The target was a DUF4242 domain-containing protein from Pseudomonadota.

Target sequence: MKKIFEIPVYNEEVREIVRAGRSHNTLEDSWADMHLIEIRAHTAGEAMEICRRKHPEKMGFVLGDAAESVA

Starting antibody Fv, numbered sequentially along each chain: VH: QVQLQQSGPRLVRPSQTLSLTCAISGDSIKSRRSAWSWIRQSPSRGLEWLGRTLYFRKWIDDYAVSVKSRITVNPDTSRNQFTLQLNSVTPEDTALYYCARMNVIPSSSSEGEYYWGQGTLVTVSS VL: QSALTQPASVSGSPGQSITISCTGTSSDVGKGNYVSWYQQHPDKAPKVLLYEVSKRPSGVSSRFSGSKSGNTASLTISGLQAEDQADYHCSSAANGLYLVFGGGTKLTVL

This is the structural model for those sequences.
């Protein structure tokens, strides 16, 4: 049975640009702040894998740990 | 349910450090959904956001440009509280200071829980 | 950061609807959905009425509604009551991280 995990994510490159008073070329300024991303998965490890594919670290994304959401 | 209780001195002399404390009940300061903020209100400037701290693997701080050289917001997880330190105050720092819990991220799971403390009027004068 | 622009005052009679505007720029009100509204009675802390433009916290009357178009957000109070007499503030995220407030609007119920 799949569970819902919450993973905090922000983009360090966007954050640096926004703190300097500018905007990122392709990503919304809101990525400078933390987002709680919901991922349906069987385990926290699977949720992290899915989240990394959608938010690659090489593109500047920083991911926190997955935590099971309280329904 | 969440309650914020402020404490601290109401009179501070110019050039000193203003220090205020906000105690949290009904939530954890390490909540994944909350940012712990300081806002002040004066007749001349209205409401003014000063800064915040939040926990994401580490403590992340953001401060208003107007005060960022003088401000620190410090969490204290053992007491479930956070403090404002504003250095080198002048009479222009006289204001009603509020602590607040604010959402970190707007999302479908965000609750919009913006709760404010009772306010502390701080006067800066010699 | 520039303050958001609100009318200094508005007035209405019991039972009427009134609207308070909050105008910013494309880098705050016009960007995303991060507008909030607060009600403040004399000598009281502000109380949130709306967040994310139009969402109501639990316990806030459905008489309060919000919308946004371009760089202007609006708070509408329907079925105006004497207890609605208060100051109203808007806020918006600015440049994704920082928060900016409007100058406030005094609502008088006549």

Every structure and effect described here came from computational prediction, and none was measured.

The first round changed R to K at position 32 and F to D at position 56, both in VH, and computed binding went down sharply. In the starting design, VH R32 in CDR-H1 hydrogen-bonded to the backbone of target E6 and D65 and lay against P8 and A67. VH F56 in CDR-H2 covered a largely nonpolar target patch formed by P8, Y10, M34, V62, L63 and G64. The variant could not be placed reliably on the target. A carboxylate would suit that patch poorly, and lysine cannot reproduce all of arginine's hydrogen bonding, so either edit could have been responsible.

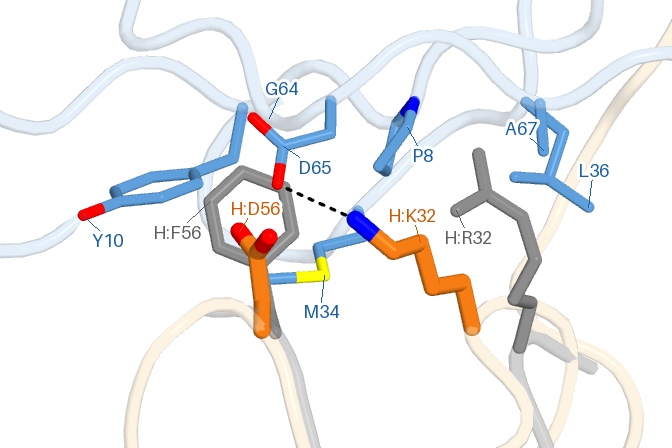
VH R to K at position 32 and F to D at position 56, with old side chains in gray, new ones in orange, and target residues including P8, Y10, M34 and D65 in blue. Dashes in these pictures mark polar contacts in a single prediction; the description keeps to bonds found in a majority of the models.

Round two paired I to F at position 105 of VH with N to G at position 95 of VL, and the pair was predicted to be tolerated. VH I105 in CDR-H3 had only grazed target M34, H35 and L36, whereas the phenylalanine settled against S30, D33 and H35. VL position 95 stayed at the fringe of target V18 and D29 with either residue. The closer packing brought no net gain, and the starting design remained the current lead.

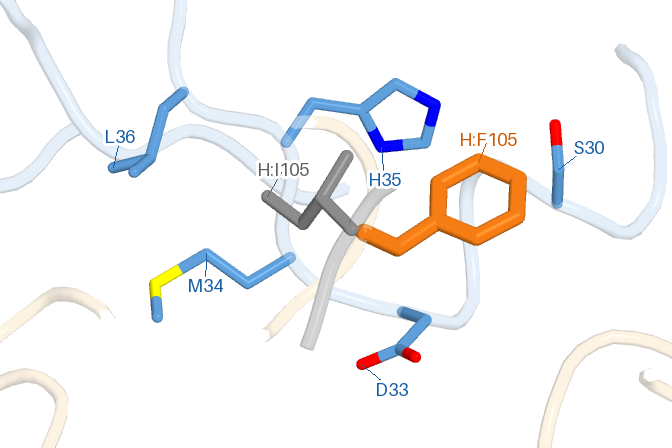
VH I to F at position 105, beside target S30, D33, M34, H35 and L36.

With F to Y at position 56 of VH as its only edit, the design in round three was predicted to bind worse. No dependable pose emerged to compare with the phenylalanine's fit around target P8, Y10 and M34. Tyrosine adds only a hydroxyl, which suggested that this patch was sensitive to a little extra bulk or polarity.

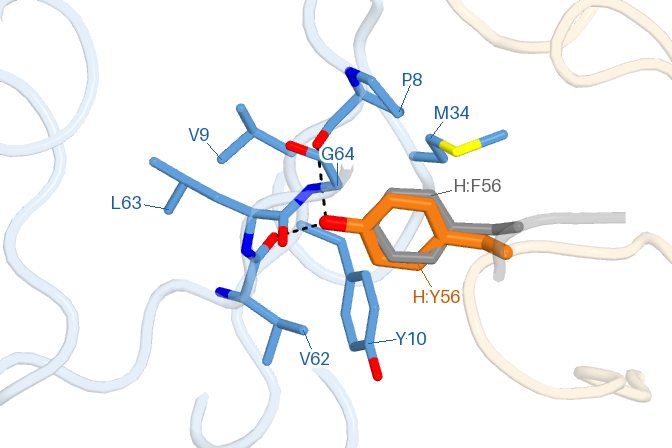
VH F to Y at position 56, among target residues including P8, Y10, M34 and V62.

Round four changed R to G at position 52 of VH, an edit expected to reduce affinity greatly. This CDR-H2 arginine had formed a salt bridge with target D33, although it also sat near the like charge of target R15. The glycine variant had no well-defined binding mode. Losing the bridge probably outweighed any relief from repulsion, and glycine may also have loosened the loop.

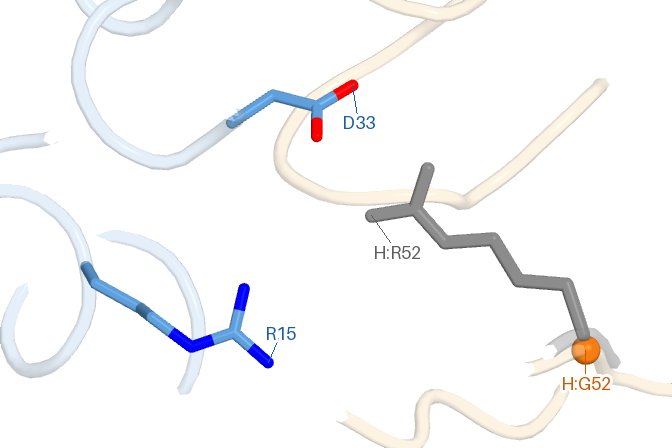
VH R to G at position 52, with the variant laid onto the earlier design's pose near target R15 and D33.

In round five, V to I at position 104 of VH came with L to G at position 97 of VL, and together they were predicted to be damaging. VH V104 had rested on target M34, and VL L97 in CDR-L3 on target V18, A32 and D33. The variant's position on the target was uncertain. Removing the leucine side chain was the more drastic change, but crowding by the isoleucine could not be excluded.

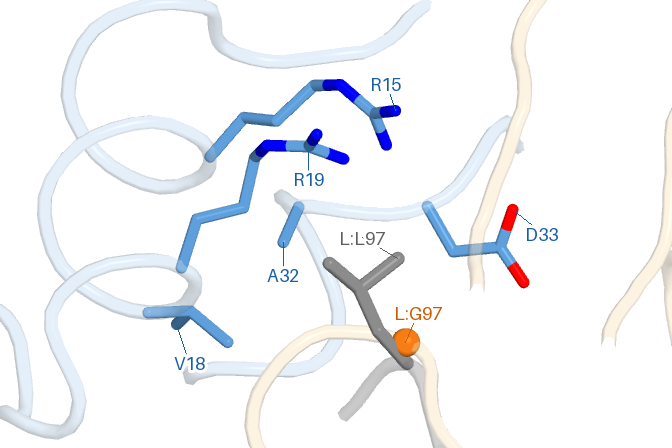
VL L to G at position 97, superimposed on the earlier design's pose beside target R15, V18, R19, A32 and D33.

Round six made two VH edits, D to E at position 61 and I to V at position 105, and computed binding stayed about level. VH D61 had been in marginal contact with target R15 and R19, and the glutamate hydrogen-bonded to both through its own backbone. The valine leaned on target D33, where isoleucine had skimmed M34, H35 and L36. Both edits preserved the character of the side chain, which may be why so little changed. Neither was kept.

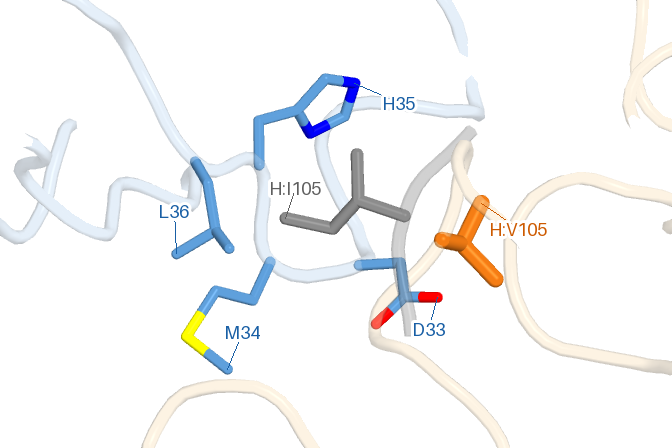
VH I to V at position 105, next to target D33, M34, H35 and L36.

Round seven changed I to L at position 60 and E to K at position 111, both in VH, and this combination was expected to enhance affinity. VH I60 in CDR-H2 had hardly reached target Y10 and R15, but the leucine packed against Y10. Elsewhere, VL L97 picked up contact with target R19. VH position 111 had no persistent target contact before or after. Leucine branches farther from the backbone and plausibly met the aromatic ring better, though neither edit was tested alone. Both were carried forward in what became the current lead.

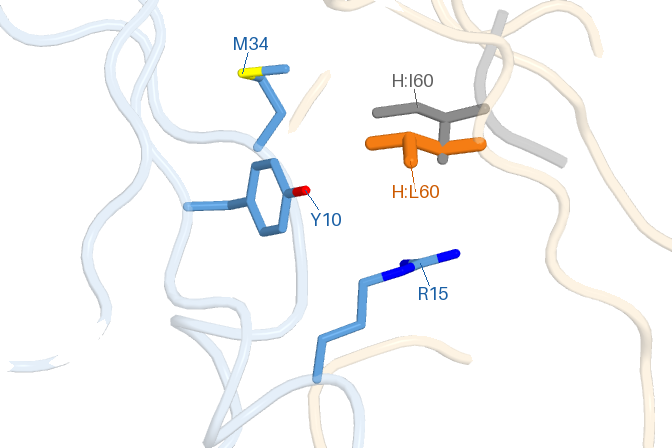
VH I to L at position 60, with target Y10, R15 and M34.

Round eight combined S to D at position 108 of VH with L to Y at position 97 of VL. Computed binding went down. Serine and aspartate alike only brushed target E38. The tyrosine kept contact with target R19 but gave up the leucine's packing on V18, A32 and D33. A flat, bulky ring may have fitted this helical surface poorly, although placing an acid near target E38 could also have contributed.

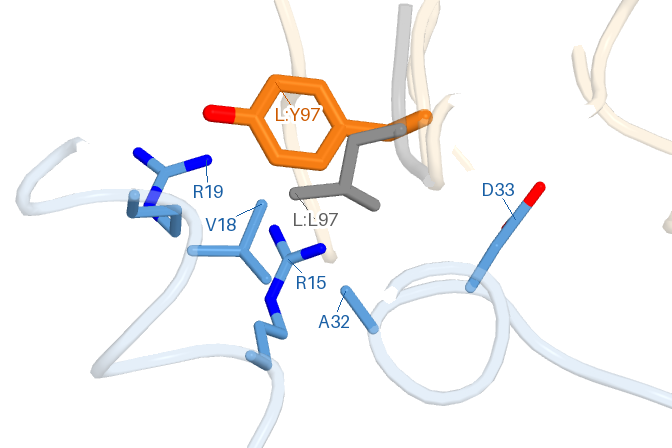
VL L to Y at position 97, facing target R15, V18, R19, A32 and D33.

F to Y at position 56 of VH came up again in round nine, now on the current lead, and was predicted to be damaging. This time the contacts could be read. The tyrosine hydrogen-bonded to the backbone of target P8, V62, L63 and G64 and retained most of the phenylalanine's packing, but it lost target M34, and VH L60 came off target Y10. Accommodating the hydroxyl seemed to disturb the nonpolar fit by more than the new hydrogen bonds repaid. Such bonds often gain little, because the same groups could otherwise bond to water.

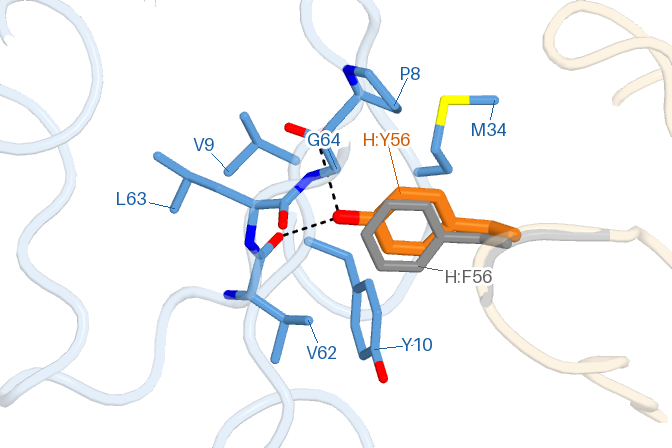
VH F to Y at position 56, surrounded by target P8, V9, Y10, M34, V62, L63 and G64.

Round ten changed A to K at position 93 of VL, which was predicted to be advantageous. The alanine in CDR-L3 had made no lasting contact with the target, while the lysine reached across to form a salt bridge with target D33. That aspartate already paired with VH R52, so it now had a positive partner from each chain, the likely source of the gain. The edit joined the current lead.

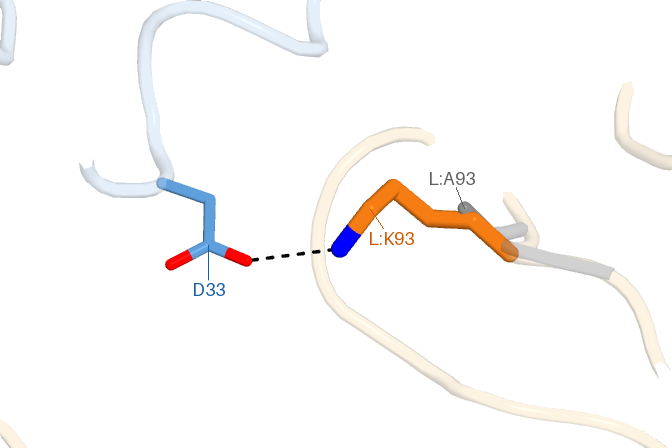
VL A to K at position 93, with target D33.

After R to N at position 52 of VH in round eleven, the design was predicted to bind worse. The short, neutral asparagine held no stable contact with the target, so the arginine's bridge to target D33 was gone, and VH L60 also lost its packing against target R15. Taken with the glycine result, this suggested that the arginine's reach and charge mattered even with VL K93 present.

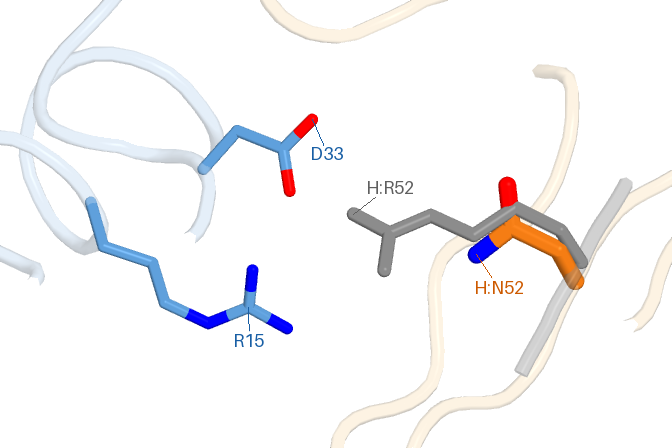
VH R to N at position 52, near target R15 and D33.

Round twelve tested D to E at position 61 of VH alone, and it was predicted to be neutral. In the current lead, VH D61 already hydrogen-bonded through its backbone to target R15 and R19, and glutamate did the same. Since the main chain made those bonds, a longer side chain presumably had little to add. The aspartate stayed.

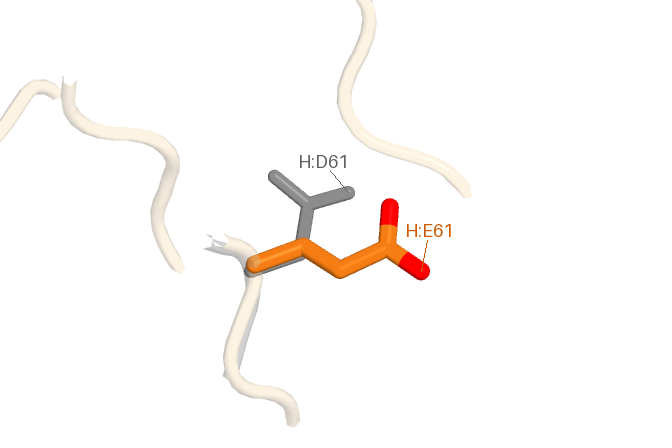
VH D to E at position 61, with no target residue close enough to be drawn.

In round thirteen, K to V at position 111 of VH left computed binding essentially unchanged. Neither residue engaged the target consistently, and the lysine was retained. That the positive charge was dispensable pointed, indirectly, toward VH L60 as the useful edit of round seven.

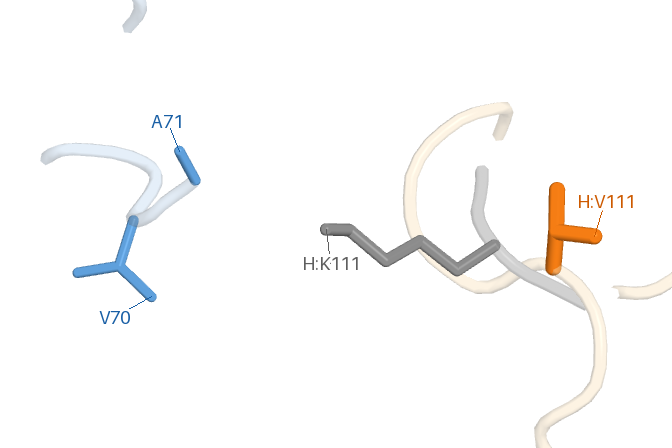
VH K to V at position 111, shown with target V70 and A71.

Round fourteen changed D to Q at position 61 of VH and was predicted to be tolerated. The backbone hydrogen bonds to target R15 and R19 persisted without the negative charge, again suggesting that the side chain mattered little. VH S107 gained a contact with target L36, with no evident benefit, and the edit was not adopted.

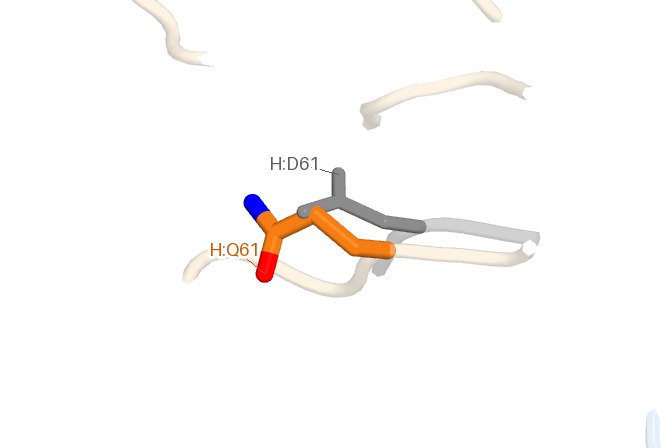
VH D to Q at position 61, with no target residue within drawing range.

The edit in round fifteen, L to W at position 97 of VL, was expected to reduce affinity. The leucine had lain against target V18, A32 and D33, and the tryptophan kept only V18. Like tyrosine before it, the larger residue engaged less of this surface. Here the edit stood alone, which strengthened the inference that the site preferred a medium-sized aliphatic side chain.

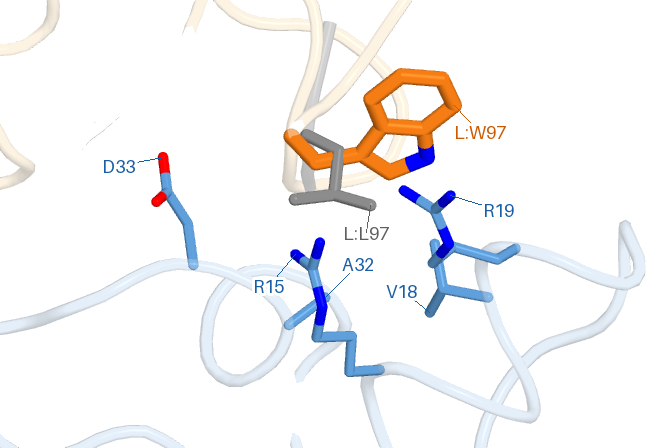
VL L to W at position 97, beside target R15, V18, R19, A32 and D33.

Round sixteen changed R to L at position 33 of VH, and computed binding went up sharply. The CDR-H1 arginine had formed a salt bridge with target E6, whereas the leucine packed against target P8. CDR-H3 gained contacts too: VH I105 settled onto target L36, and VH S108 hydrogen-bonded to target E6 through both backbone and side chain. One reading was that removing the long arginine let CDR-H3 close in and take over the glutamate, while leucine extended the nonpolar contact. The edit was kept.

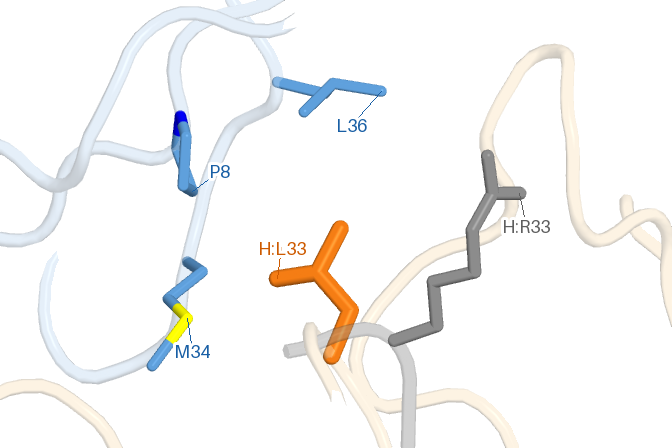
VH R to L at position 33, with the old binder laid onto the new pose near target P8, M34 and L36.

That design was the best of the run and was predicted to bind far better than the start, with a confidently modelled interface. It carried R to L at position 33, I to L at position 60 and E to K at position 111 in VH, and A to K at position 93 in VL.

Final sequence: VH: QVQLQQSGPRLVRPSQTLSLTCAISGDSIKSRLSAWSWIRQSPSRGLEWLGRTLYFRKWLDDYAVSVKSRITVNPDTSRNQFTLQLNSVTPEDTALYYCARMNVIPSSSSKGEYYWGQGTLVTVSS VL: QSALTQPASVSGSPGQSITISCTGTSSDVGKGNYVSWYQQHPDKAPKVLLYEVSKRPSGVSSRFSGSKSGNTASLTISGLQAEDQADYHCSSKANGLYLVFGGGTKLTVL

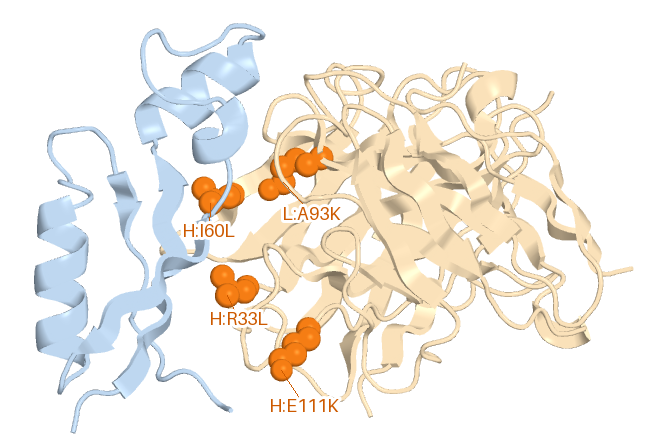
The whole final complex, with the target in pale blue, the binder in pale orange, and side chains that differ from the start as orange spheres.

Overall, the predictions favored nonpolar cover over the target surface around P8, Y10, M34 and L36. That meant phenylalanine at VH 56 and leucines at VH 33 and VH 60, with VH V104 and VH I105 alongside. They also favored long, positive side chains at VH 52 and VL 93 to pair with target D33, and leucine at VL 97 against target V18 and A32. Polar contacts completed the modelled interface, though their individual worth was not isolated: VH R32 and VH R57 bonded to the target backbone, VH S108 to target E6, and VH D62 to target R15 and R19. VH positions 61 and 111 accepted the substitutions tried.

The predictions disfavored polar groups at VH 56, short neutral residues at VH 52, and large aromatics, or probably glycine, at VL 97. They also showed that a polar contact had to be judged in its setting: salt bridges to target D33 were favored, while at VH 33 a leucine was much preferred to an arginine bridging target E6.